# Exploring a minibinder interface on a TetR family regulator

The binder covered a long stretch of a TetR family transcriptional regulator from Sphingomonadaceae. At one end, near the target's N-terminus, small nonpolar side chains lay among charged ones. At the other, helices presented a largely hydrophobic patch.

Target sequence: MGIMLEDTHPALPKAGRPTREQAQARQVALLDTALEHFLDKGYESATIEGIAADVNMTKRTVYAKYPDKAALFRAAVRHGTEARAVGAEVIAATRRDTLEDTLIAIAMLRIGLVGEPAGAKLQRLINTESYRFPDIFQTYYDIAALPTVRFLAQILEEETEAGRLAIGDAMLAANVFMSMVVSGPVRFILSGNMLTAQDIDRRVRFAVDLFLKGAEPR

Starting binder, with 87 residues forming two helices joined by a loop: DKKKEIKAVRKILKKLVKLDKRIEKKGKKLIKKLFKMSKKSGGDKPISFENIFLAVEILEFFRKIKRKLRRAIARVWSELEELEEEE

Modelled complex:
Amino acid sequence: MGIMLEDTHPALPKAGRPTREQAQARQVALLDTALEHFLDKGYESATIEGIAADVNMTKRTVYAKYPDKAALFRAAVRHGTEARAVGAEVIAATRRDTLEDTLIAIAMLRIGLVGEPAGAKLQRLINTESYRFPDIFQTYYDIAALPTVRFLAQILEEETEAGRLAIGDAMLAANVFMSMVVSGPVRFILSGNMLTAQDIDRRVRFAVDLFLKGAEPR
Amino acid sequence: DKKKEIKAVRKILKKLVKLDKRIEKKGKKLIKKLFKMSKKSGGDKPISFENIFLAVEILEFFRKIKRKLRRAIARVWSELEELEEEE
Repeated sequence: MGIMLEDTHPALPKAGRPTREQAQARQVALLDTALEHFLDKGYESATIEGIAADVNMTKRTVYAKYPDKAALFRAAVRHGTEARAVGAEVIAATRRDTLEDTLIAIAMLRIGLVGEPAGAKLQRLINTESYRFPDIFQTYYDIAALPTVRFLAQILEEETEAGRLAIGDAMLAANVFMSMVVSGPVRFILSGNMLTAQDIDRRVRFAVDLFLKGAEPR
Repeated sequence: DKKKEIKAVRKILKKLVKLDKRIEKKGKKLIKKLFKMSKKSGGDKPISFENIFLAVEILEFFRKIKRKLRRAIARVWSELEELEEEE
């Protein structure tokens, strides 16, 4: 996905013209390297000079593509988020025979994606820098979270239409559910505390039970 | 000579790009298979966090390999540019 960004192609050398795939691979390497610098140093301390040197590009070449550090930062965060996003097929594979097990599977998938060390680093950067760059949170939400939220919302709509649940706003309920199951475990992981798989399992099952009881028809 | 050297470096670059595409395809295939095996082994049984986290870890492993490969591609391209400038 990030490798196929057509609108970011650099000006190509006259002799030895690289293929589209070669140019895209170099472009992706720049964004990977930029993200590493931002993850390690934060936005303020990372420099275009350091990034360019690390990927063997001139500052001029980087500036031709990204007019300032903020533009490069935004592109790097989007790139990193897209690279970690799971496709619709994986999301759909969370569906089980019961609603309870489906909710458990969805929650565990999301916790795993955010809680894995590289995912946790990205989440930490977004949390820290979203104060300065509020749009990066929206970018992250739209790419990393929204597809799963929509999938869950559709399931909740189906269950409500069938009379098994009583939910008036399925999108809001899906967002509330995701917040309820993910925030605690992720906060522990981001603070450097280790949760066992058993702790995560127990927390998720408790939250799912609480959610379903709260959503029961009256 | 230099012309031969430039040709050899271009050939290496082409092979690295092909390898990046191969890793992408195989990585996607493997993750799909592992996630389906997690679902299939339980059927409608509860999914454990350990199984899902294993699949996520393998996905990150493939991402790391691809990042290293793309950096190698960028470095080989820079080397080619230097050789062509020395002409």

The binder's second helix made most of the contacts, reaching from target M108 and L109, past acidic D32 and E36, to P18 and R26. All structures and binding effects described here came from computation, not experiment. Each candidate was made from the best design so far, and substitutions always refer to the binder.

## 1. W77H

Binder W77, late in the second helix, rested against target P18, Q22, A23 and R26. With histidine there, the candidate was predicted to bind worse. H77 kept only P18 and R26, and the binder shifted, losing distant contacts with target G112 and E116 while gaining others. A smaller, more polar ring probably suited this site less well.

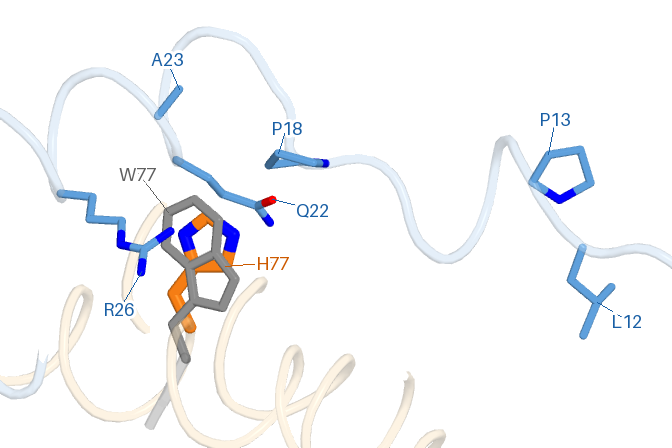
W77H near target P18, Q22, A23 and R26, with the old side chain gray, the new one orange and target residues blue. Only one of the repeated predictions is pictured each time, with dashes for its possible hydrogen bonds; the text follows the consensus of the predictions, so the two can differ.

## 2. I47L

In the binder's loop, I47 touched target R96 and A105. Leucine left predicted binding about the same and was not kept. It met the same two residues, suggesting that either isomer could fill the space.

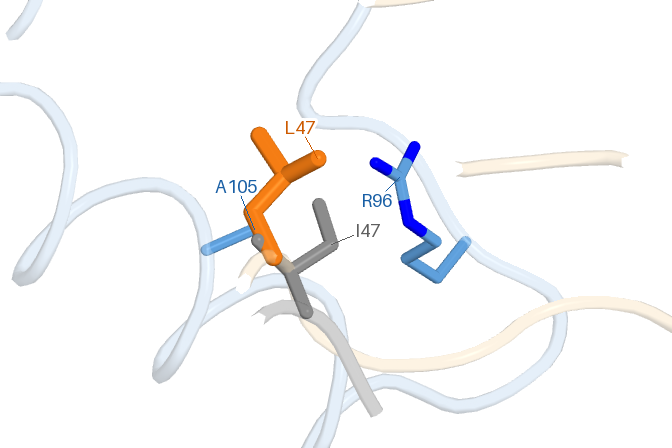
I47L beside target R96 and A105.

## 3. L59R

Binder L59, in the second helix, had no consistent target partner. The candidate was predicted to bind about as well as before and was set aside. R59 hydrogen-bonded to the backbone of target R84 and A85, but binder R63 lost its bonds to the backbone of A83 and R84. One arginine may simply have displaced the other.

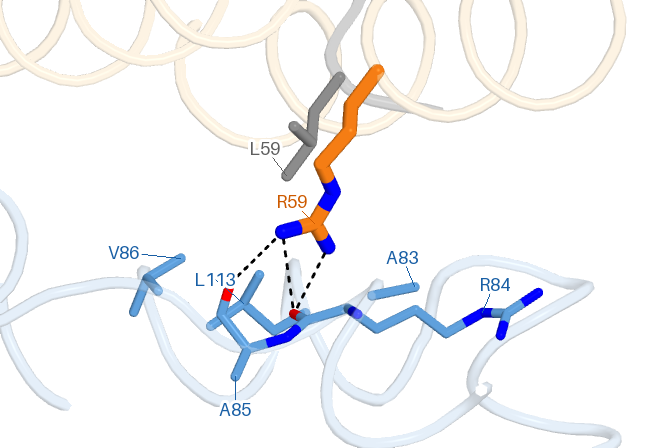
L59R near target A83, R84 and A85.

## 4. W77E

Glutamate replaced the binder tryptophan that lay across target P18, Q22, A23 and R26. Predicted binding was worse. E77 touched only R26, without forming a salt bridge, and the binder shifted. Like histidine, glutamate probably offered too little nonpolar surface to cover the proline and the neighboring side-chain carbons.

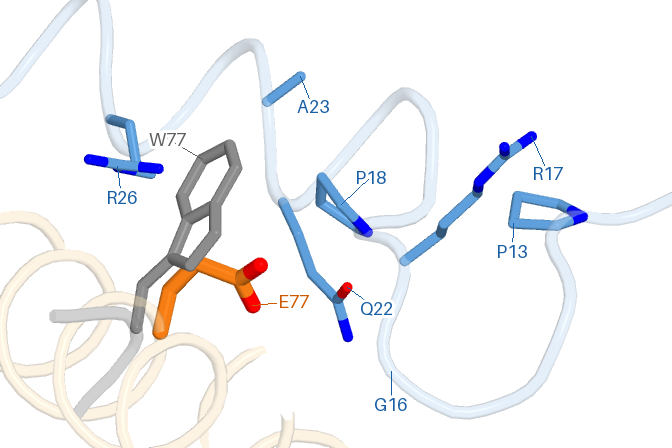
W77E with target P18, Q22, A23 and R26.

## 5. L13K + K21N

On the binder's first helix, L13 touched target Q22, and K21 formed a salt bridge with target E21. This candidate was predicted to bind worse. Its placement on the target was too uncertain to assign new contacts. Removing a nonpolar contact or a charge pair could each have mattered, but the two were not separated.

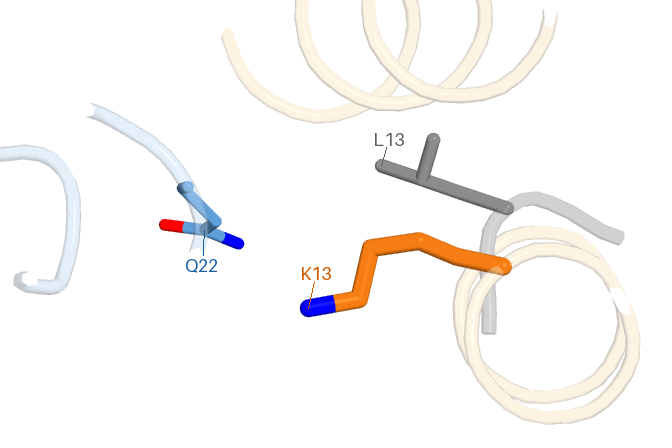
L13K beside target Q22.

## 6. W77M

Binder W77, still against target P18, Q22, A23 and R26, became methionine. The candidate was predicted to bind better and became the best design so far. M77 gave up A23 but held P18, R26 and, unlike histidine or glutamate, Q22. Together, the three substitutions suggested that this site favored a nonpolar side chain, with a flexible one fitting more easily than a bulky ring.

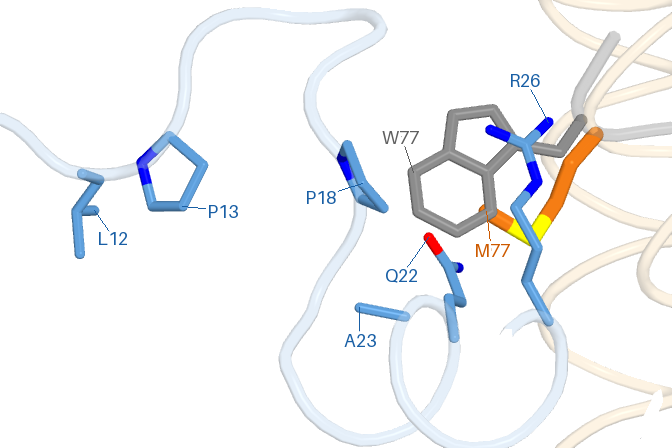
W77M among target P18, Q22, A23 and R26.

## 7. R70K

In the design carrying M77, binder R70 on the second helix leaned on target V28. Lysine was predicted to bind better and was carried forward. K70 touched target A25, V28 and A29. Its slender chain may have lain more snugly along these small nonpolar residues while preserving the positive charge.

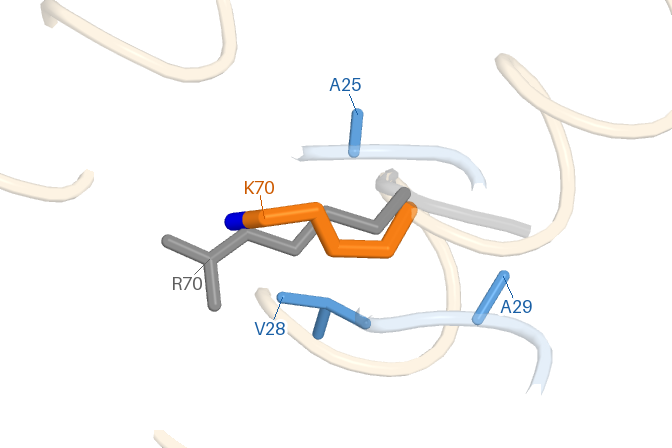
R70K alongside target A25, V28 and A29.

## 8. I31W + K32Y

In the binder's first helix, I31 only grazed target V90, while K32 lay against target E89. The pair made predicted binding worse. W31 reached target V90 and L109, and Y32 stayed on E89. Although new contacts appeared elsewhere too, binder I52 lost target A105 and binder F53 lost target M108. The added bulk may have disturbed neighboring packing, though neither substitution could be blamed alone.

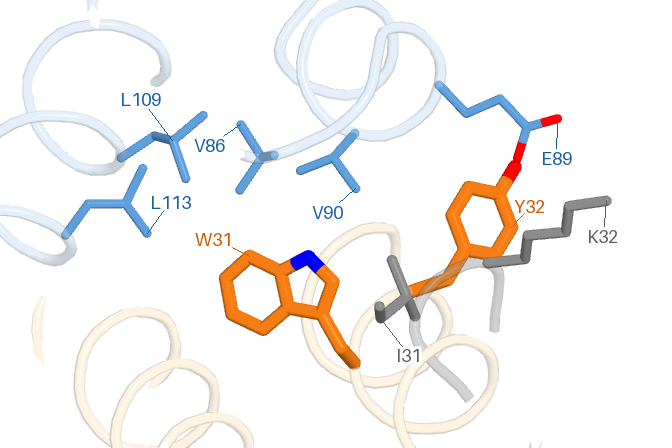
I31W + K32Y near target E89, V90 and L109.

## 9. R71M

Binder R71, on the second helix, formed salt bridges with target E36 and D54 and a hydrogen bond to the D54 backbone. The methionine version was predicted to bind worse. M71 touched only target V55. That nonpolar contact probably could not replace the charge pairing and hydrogen bonding of arginine at this acidic spot.

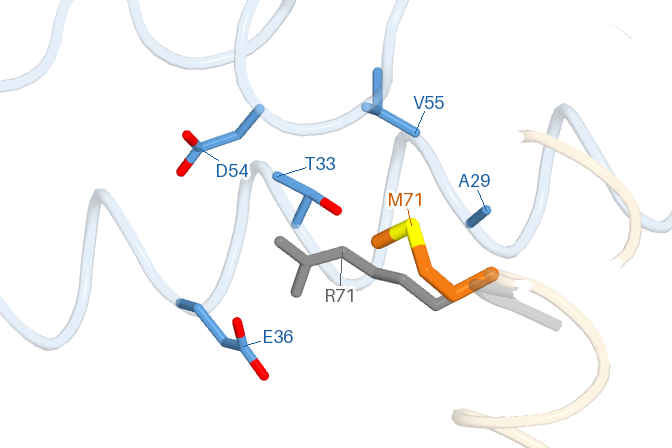
R71M with target E36, D54 and V55.

## 10. F49N + V56I

Early in the binder's second helix, F49 contacted target D101, I104, A105 and M108, while V56 sat on target G112 and L113. The candidate was predicted to bind better, so both substitutions joined W77M and R70K. N49 retained only M108, whereas I56 kept both partners and added target E116. Binder A74 also met target R26. Isoleucine may have filled its space more fully, or removing the ring may have eased the fit, but neither change was tested alone.

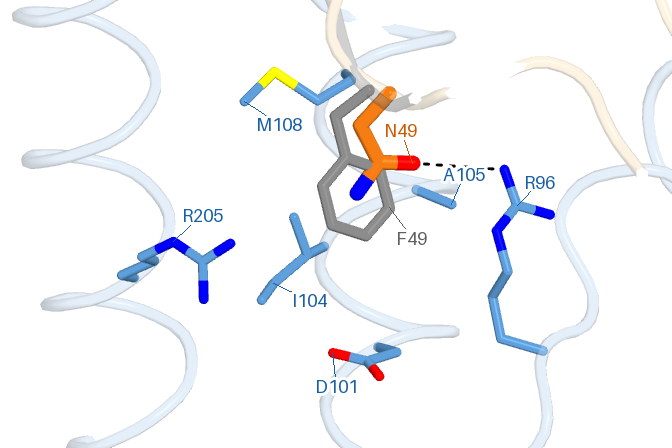
F49N near target D101, I104, A105 and M108.

## 11. K45S + R67K

Binder K45, in the loop, made no lasting target contact, and R67, in the second helix, touched target D32. Predicted binding was essentially unchanged, and the pair was dropped. S45 remained free, while K67 kept D32 and added a salt bridge to target E36. The bridge may have added little because binder R71 already paired with E36.

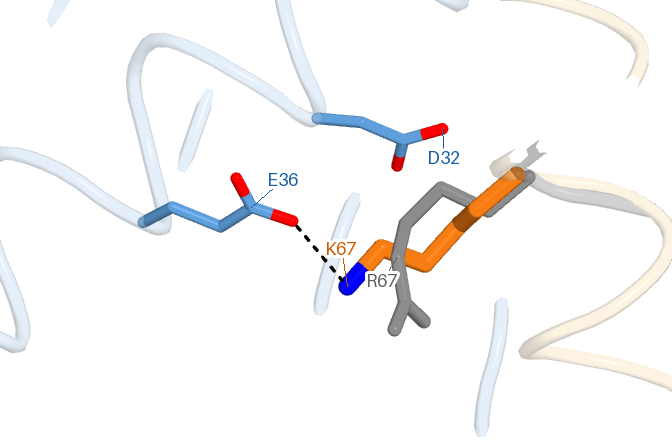
R67K beside target D32 and E36.

## 12. V17L

On the first helix, binder V17 rested on target E21. Leucine was predicted to bind about equally well, so valine stayed. L17 touched target Q22 instead, and binder A74 lost target R26, apparently a roughly even exchange.

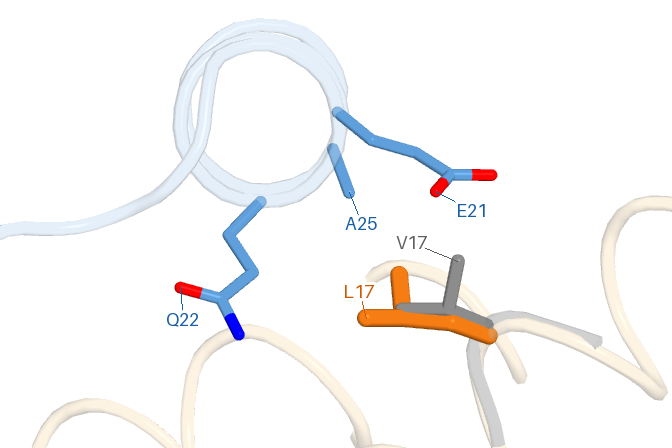
V17L near target E21, Q22 and A25.

## 13. R67K

Binder R67, against target D32, now changed on its own. The prediction showed no clear difference in binding, and arginine was retained. K67 again touched D32 and bridged to target E36, making it unlikely that K45S had masked a benefit earlier.

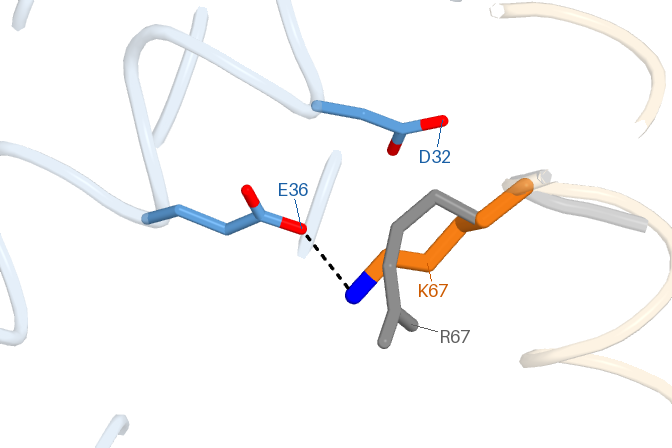
R67K with target D32 and E36.

## 14. E82K

Binder E82, near the end of the second helix, had no regular contact with the target. Reversing its charge left predicted binding much as it was, and the change was not adopted. K82 found no partner either, which probably explained the indifference.

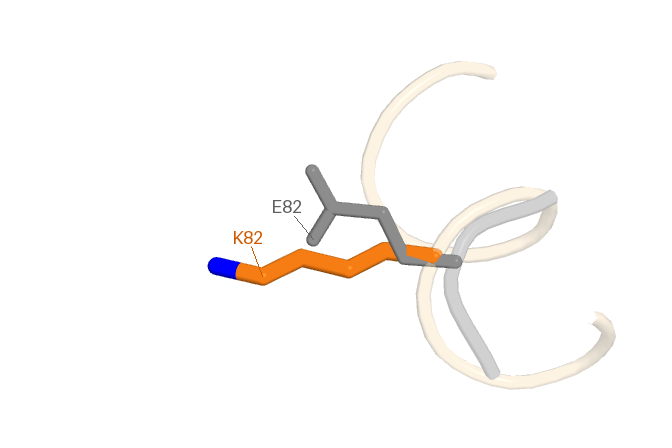
E82K, with no target residue close enough to be drawn.

## 15. K45S

The binder's loop residue K45, which lacked a stable target partner, was now replaced alone. This candidate was predicted to bind about as well as the best design so far and did not replace it. Serine also made no steady contact, suggesting that this side chain contributed little.

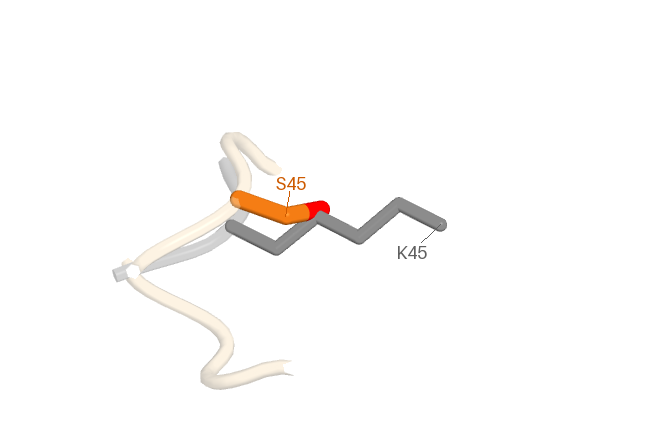
K45S, with no target residue near enough to show.

## 16. R10Q

Binder R10, early in the first helix, had no persistent hold on the target. Glutamine made little difference to predicted binding and was not carried forward. Q10 was likewise unengaged, so the positive charge appeared dispensable here.

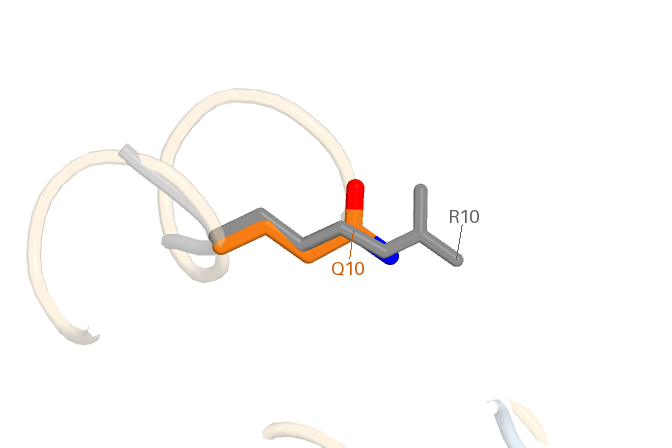
R10Q, with no target residue close enough to appear.

## 17. F35H + I47F

Binder F35, on the first helix, covered target V90 and L109, while I47 in the loop made a backbone hydrogen bond to target R96. Together, the substitutions gave a candidate predicted to bind worse. H35 touched target E89 instead of the hydrophobic pair, F47 lay against R96 without the hydrogen bond, and binder F53 lost target I200. Any of these losses could have contributed, and the substitutions' separate effects remained unknown.

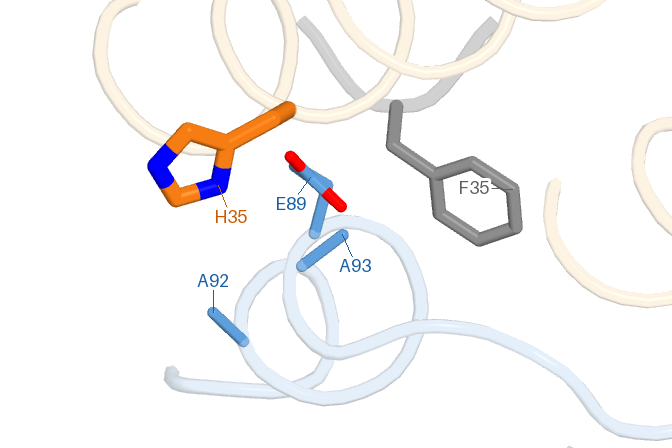
F35H near target E89, A92 and A93, with the old binder laid onto the new pose.

## The final design and what this target wants

The best design overall was candidate 10, carrying F49N + V56I + R70K + W77M. It was predicted to bind far better than the starting design, and its interface was modelled with confidence.

Final sequence: DKKKEIKAVRKILKKLVKLDKRIEKKGKKLIKKLFKMSKKSGGDKPISNENIFLAIEILEFFRKIKRKLKRAIARVMSELEELEEEE

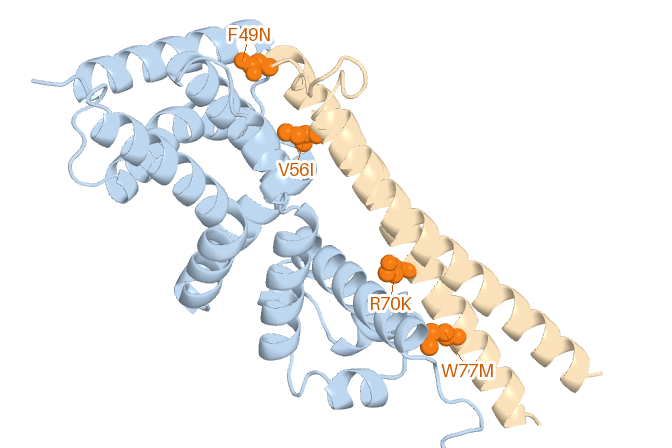
The whole final complex, with the target pale blue, the binder pale orange and side chains that differ from the start as orange spheres.

Near the target's N-terminus, the predictions favored a flexible nonpolar side chain at binder position 77, against target P18, Q22 and R26. They preferred lysine to arginine at position 70, along target A25, V28 and A29, and arginine to methionine at 71, facing target E36 and D54. These preferences had the clearest support, since each came from single substitutions.

Over the target's hydrophobic patch, including V90, M108, L109 and L113, the favored design placed nonpolar binder residues F35, I52, F53 and I56, although I56 was supported only together with N49. Binder E60 and R63 engaged target R84, the backbone of binder I47 bonded to target R96, and binder K21 and E81 paired with target E21 and R26, respectively.

The predictions argued against histidine or glutamate at binder position 77 and against giving up the salt bridges at 71. They also disfavored three pairs: L13K + K21N, I31W + K32Y and F35H + I47F. Changes away from the interface, or new polar bonds to target residues that were already engaged, brought no clear predicted gain.